Client: The target is an integron gene cassette protein from Streptomyces: MATYLALFDDSSTPCRIEPSALTPVLQDIWADTVIDPTIRSEARGFTWSFQTSCGSAETYLHTDGTCLYIDAALTDAAQIACIFRDCVPGSIEVIFCDQGYNFDLVITPDTTPAELIGKADALP

The starting binder is a nanobody: EVQLVESGGGLVQPGGSLTLSCAASGFTFSSAYMAWYRQAPGKKRELVAGIFFNGYTSYDDSVKGRFTISRDNAKNSVYLQMNSLRAEDTAVYYCARGDFGGNGPPRFVWGQGTLVTVSS

Where do they meet?

Consultant: Every structure and outcome here is a computed prediction, with nothing measured experimentally. Numbering is sequential along each chain. The binder's CDR2 covers a largely hydrophobic surface around target L5, L7, C67, Y69 and C97, while CDR3 follows the target strand from N102 to V106. All three CDRs touch target Y101.

Client: What happens with S31N and F53L?

Consultant: In CDR1, S31 hydrogen-bonds to target D9, and in CDR2, F53 rests on target L7 and F8. The pair is predicted to weaken binding, so the start remains the incumbent, our best design so far. No reliable pose emerges to explain the loss.

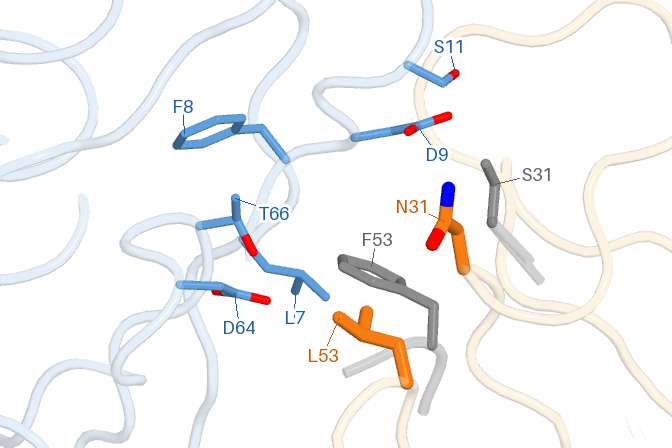
S31N and F53L near target L7, F8 and D9, with old side chains gray, new ones orange and target residues blue. Only one of the repeated predictions is pictured each time, with dashes for its possible hydrogen bonds; some don't hold up in repeat predictions, and the text doesn't count them.

Client: And G101K with G104Y, in CDR3?

Consultant: Both glycines hydrogen-bond through their backbones to target D104. Predicted affinity falls, and the binder's placement becomes uncertain. Large side chains may crowd a loop lying so close to the target strand.

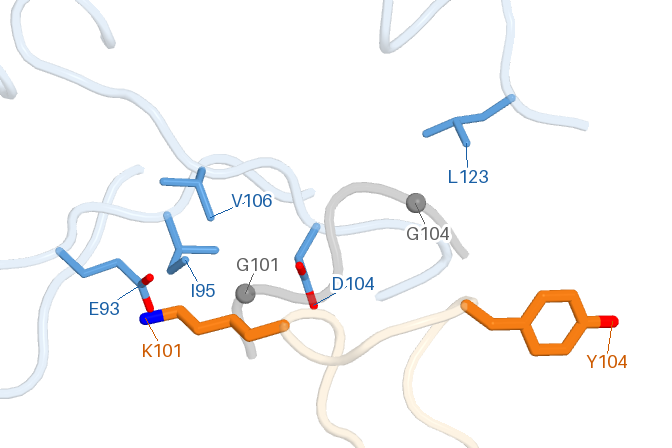
G101K and G104Y overlaid on the earlier pose, near target E93, D104 and L123.

Client: What about F53L with Y56F?

Consultant: F53 touches target L7 and F8, while its CDR2 neighbour Y56 contacts target L5, Y69 and Q99, hydrogen-bonding to the last. Computed binding goes down, with no dependable pose. Losing either the ring at 53 or the hydroxyl at 56 could be responsible.

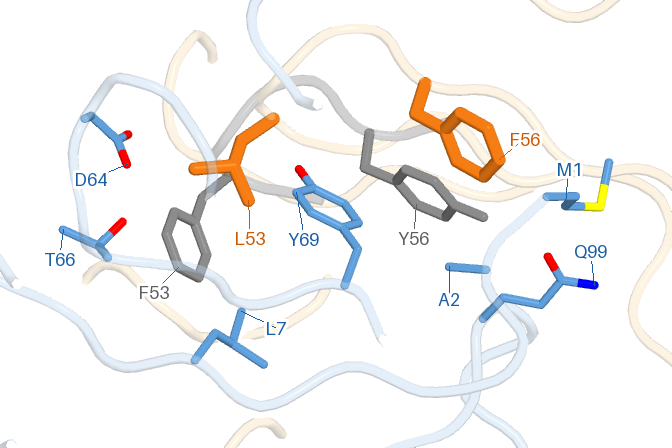
F53L and Y56F beside target L7, Y69 and Q99.

Client: How do P106V and F108H fare?

Consultant: Both sit late in CDR3 against target Y101, and P106 also meets target N102. Predicted affinity rises, making this the incumbent. V106 keeps those contacts, adds target F103 and forms a backbone hydrogen bond with N102, plausibly because valine has the amide hydrogen that proline lacks. H108 bonds to the backbone of target G100 and touches N102, so either mutation may help.

The pose also shifts. Binder Y33 gains contact with target Q99 and G100, and binder L47 with Q99. Binder S31 loses target D9, and binder N54 and Y56 lose target Y69.

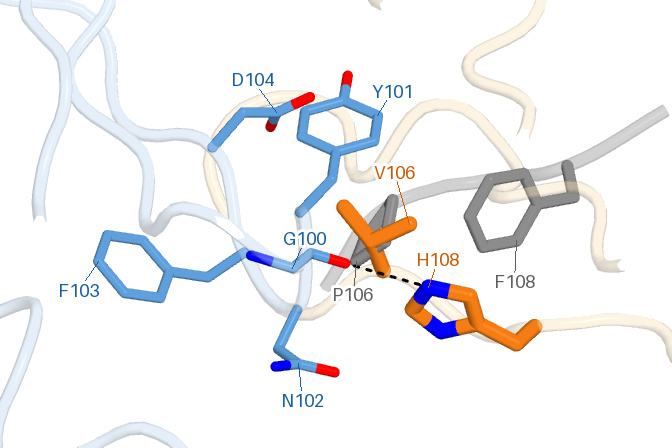
P106V and F108H along target G100 to D104.

Client: What does F52Q with P105I do to that design?

Consultant: F52 in CDR2 nestles among target L5, C97, Q99 and Y101, and P105 in CDR3 lies against target L123 and P124. Computed binding drops sharply, leaving no trustworthy pose. Polar glutamine probably suits that greasy patch poorly, though P105I may contribute.

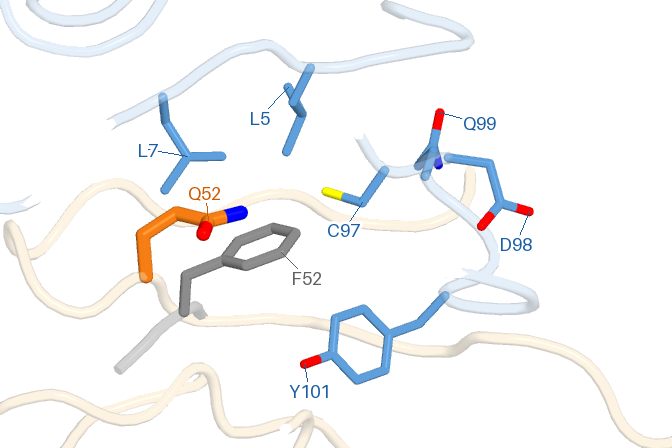
F52Q among target L5, L7, C97 and Y101.

Client: And N103G with V106G?

Consultant: Binder N103 hydrogen-bonds to target D104 and V106, while binder V106 lies along target Y101 to F103. This variant is predicted to weaken binding greatly and cannot be placed with confidence. Two more glycines would remove packing surface and may loosen CDR3.

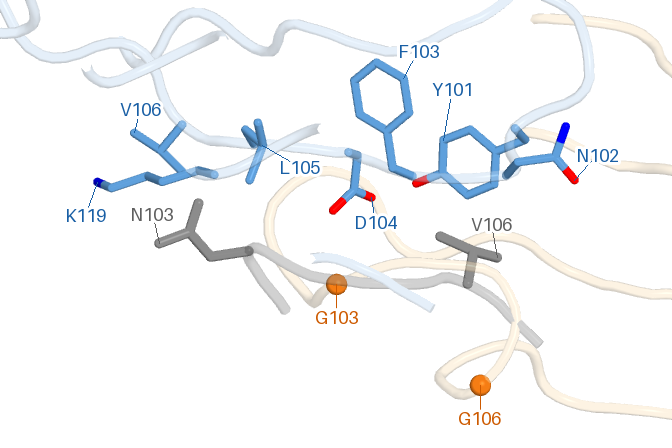
N103G and V106G along target Y101 to V106.

Client: What about Y56I with G104H?

Consultant: Y56 now contacts target H62, D64, T66 and C67, hydrogen-bonding to D64 and T66. G104 pairs with the backbone of target D104. Predicted affinity falls steeply. With no reliable pose, this variant alone cannot tell us which mutation is costly.

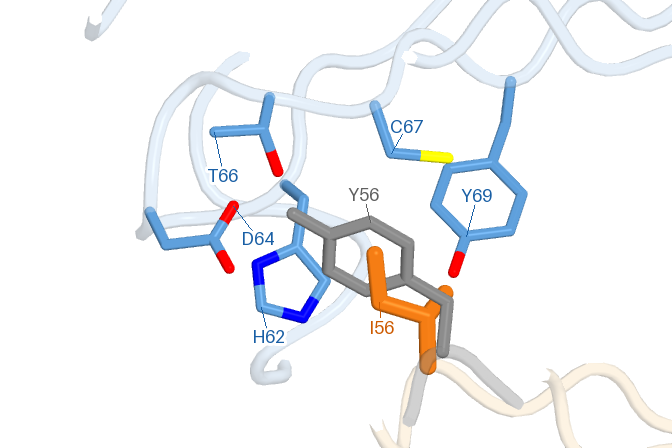
Y56I overlaid on the earlier pose, near target H62, D64, T66 and C67.

Client: Suppose G104H comes with N54Y instead?

Consultant: N54 in CDR2 only grazes target L7 and F8, and G104 has its backbone bond to target D104. Computed binding goes far down, again without a clear pose. Suspicion falls on the shared histidine, which may not fit between closely paired backbones.

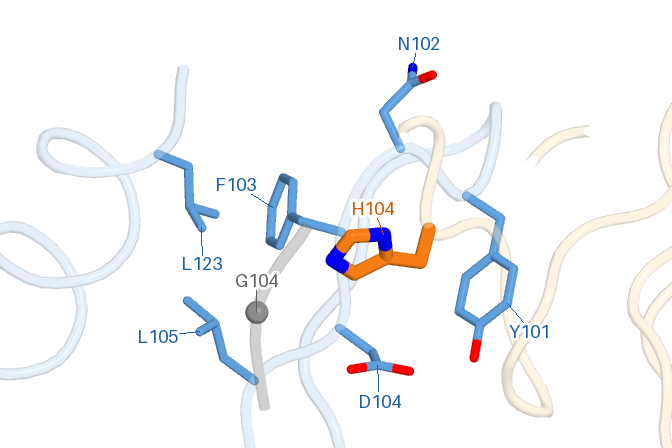
G104H overlaid on the earlier pose, near target F103, D104 and L105.

Client: How about G104V and H108N?

Consultant: G104 pairs with target D104, while H108 bonds to the backbone of target G100 and touches N102. The mutations are predicted to weaken binding markedly, and the new contacts are uncertain. Branched valine may disfavour a backbone shape open to glycine, and asparagine may not reach where histidine does.

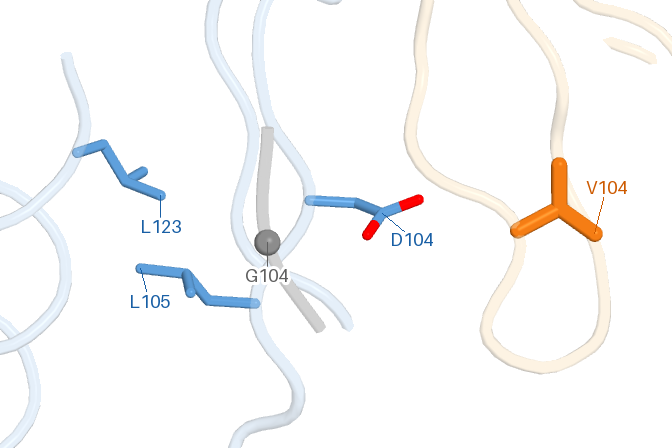
G104V overlaid on the earlier pose, near target D104, L105 and L123.

Client: What comes of Y56I with F100R?

Consultant: Y56 sits against target H62, D64, T66 and C67, whereas F100 in CDR3 merely brushes target Y101 and D104. Predicted affinity rises substantially, and both mutations carry forward. I56 rests on target H62 and C67, and R100 forms a salt bridge with target E93. Elsewhere, binder F52 gains target L7, while binder N54 and Y59 gain hydrogen bonds to target F8 and Q99, respectively.

Trading an underused ring for a charge pair probably helps, and compact isoleucine may let CDR2 settle, but their shares are unknown. The result also points to G104H as the problem in the earlier Y56I pairing.

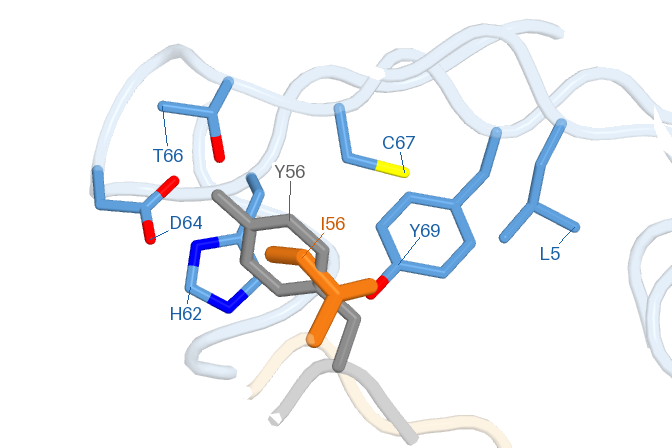
Y56I beside target H62, C67 and Y69.

Client: From there, what about F52N and R100W?

Consultant: F52 contacts target L5, L7, C97 and Y101, and R100 pairs with target E93. Computed binding falls a long way, and no convincing pose remains. Asparagine offers little hydrophobic surface and tryptophan cannot make a salt bridge, so either could hurt.

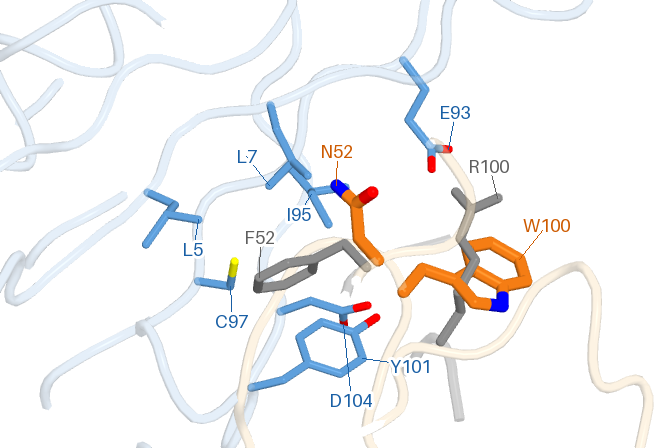
F52N and R100W overlaid on the earlier pose, near target L5, L7, E93 and Y101.

Client: And G101L with G104R?

Consultant: Both glycine backbones bond to target D104. Predicted affinity falls heavily. R104 does form a salt bridge with that aspartate, but the backbone pairing disappears and L101 finds no lasting contact. Binder S58 and Y59 also lose their bonds to target Q99. A charge pair apparently cannot replace the close backbone fit.

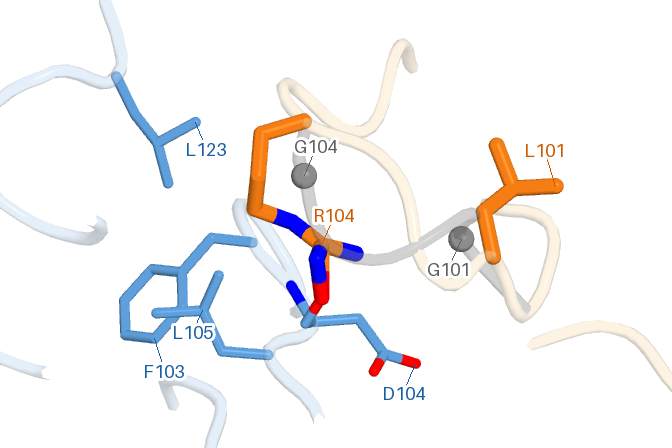
G101L and G104R near target F103, D104 and L105.

Client: What do S58A and R107E do?

Consultant: S58 in CDR2 touches target Q99 and hydrogen-bonds to its backbone, while R107 in CDR3 has no stable target partner. The pair is predicted to strengthen binding and becomes the incumbent. A58 still touches Q99, without the bond, and E107 also lacks a stable partner. The contacts do not explain this gain.

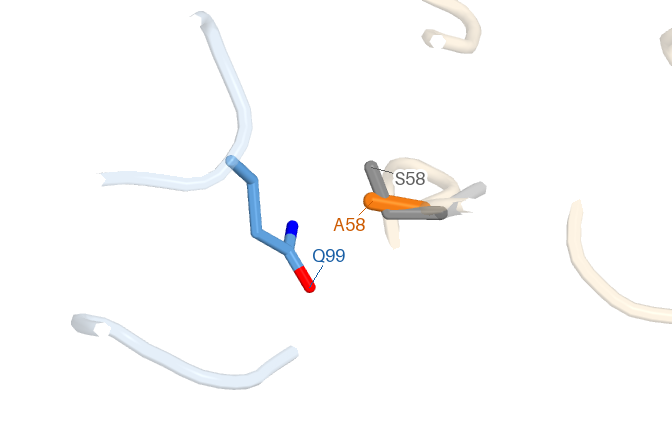
S58A beside target Q99.

Client: What about I56Y with N103G?

Consultant: I56 lies against target H62, C67 and Y69. N103 rests on target V106 and bonds to its backbone. Computed binding goes down sharply. Y56 regains its bonds to target D64 and T66 but leaves Y69, and binder N54 loses its bond to target F8. G103 bonds to target D104 in place of V106. Tyrosine may displace CDR2 while glycine gives up a CDR3 anchor.

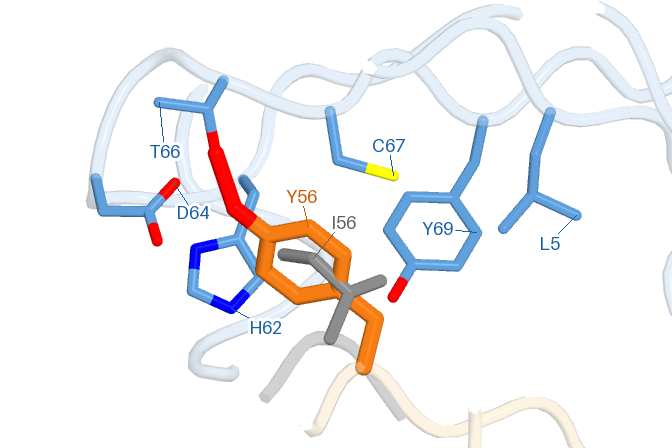
I56Y near target H62, D64, T66 and Y69.

Client: How do F52Y and H108D compare?

Consultant: F52 sits among target L5, L7, C97 and Y101. H108 bonds to the backbones of target G100 and Y101 and touches N102. Predicted affinity falls far below the incumbent's. Y52 keeps the ring's contacts and adds a bond to target Q99, and binder F53 gains target F8. However, D108 makes no persistent contact, and binder Y37 loses its bond to target G100. That makes H108D the likelier cause, without clearing F52Y.

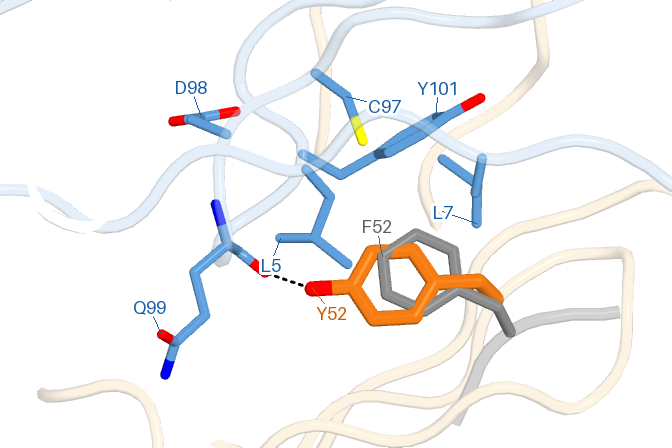
F52Y among target L5, L7, Q99 and Y101.

Client: And T57P with P105A?

Consultant: The backbone of T57 in CDR2 bonds to target Y69, and P105 leans on target L123 and P124. Computed binding is about unchanged, so the incumbent stays. P57 keeps the bond, while A105 only skims target N102, L123 and P124. Binder G101 loses its bond to target D104, and binder N103 loses target V106. Why these losses cost so little is unclear.

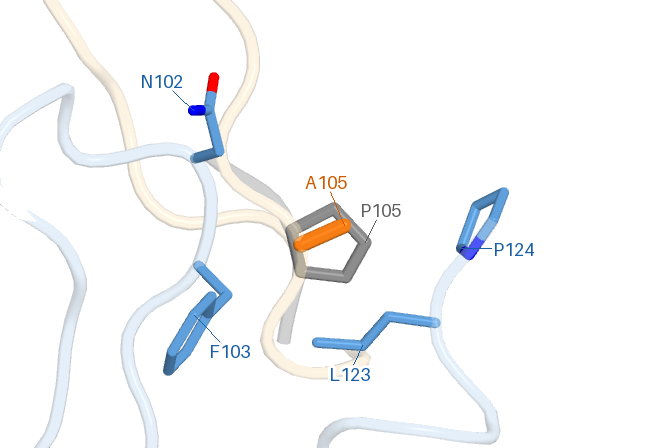
P105A near target N102, L123 and P124.

Client: What happens with Y33K and G104P?

Consultant: Y33 in CDR1 covers target G100 and Y101 and bonds to the backbone of Q99. G104 pairs with target D104. The variant is predicted to weaken binding severely, and its pose is unresolved. Proline restricts the backbone and lacks an amide hydrogen, which could break the pairing, while lysine gives up the aromatic face.

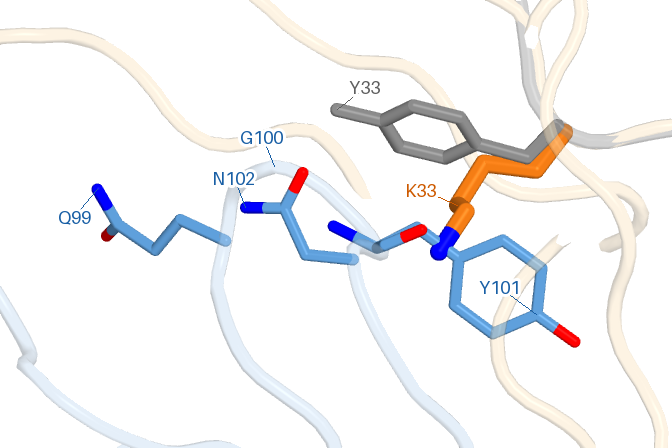
Y33K overlaid on the earlier pose, near target Q99, G100 and Y101.

Client: Which design comes out best overall?

Consultant: The one carrying Y56I, S58A, F100R, P106V, R107E and F108H, with a confidently modelled interface and predicted binding far stronger than at the start: EVQLVESGGGLVQPGGSLTLSCAASGFTFSSAYMAWYRQAPGKKRELVAGIFFNGITAYDDSVKGRFTISRDNAKNSVYLQMNSLRAEDTAVYYCARGDRGGNGPVEHVWGQGTLVTVSS

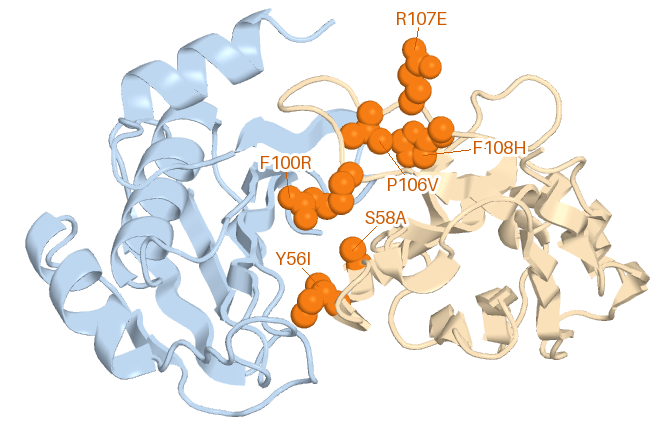
The whole final complex, with the target pale blue, the binder pale orange and side chains that differ from the start as orange spheres.

Client: So what does this target want from a binder?

Consultant: The predictions favor a CDR3 that pairs backbone to backbone with target N102 and D104, using valine at binder position 106 and glycine at 104. Around that, they favor histidine at 108 for the target's G100 and Y101 backbone, and arginine at 100 for target E93. In CDR2 they favor hydrophobic side chains: phenylalanine at 52 over target L5, L7 and C97, and compact isoleucine at 56 by target H62 and C67. Binder Y33, F53, G101 and N103 also look worth keeping.

They disfavor small polar residues at 52, aspartate at 108 and extra glycines in CDR3. Above all, every variant replacing binder G104 lowers predicted affinity. Because the mutations come in pairs, each single-position preference remains an inference.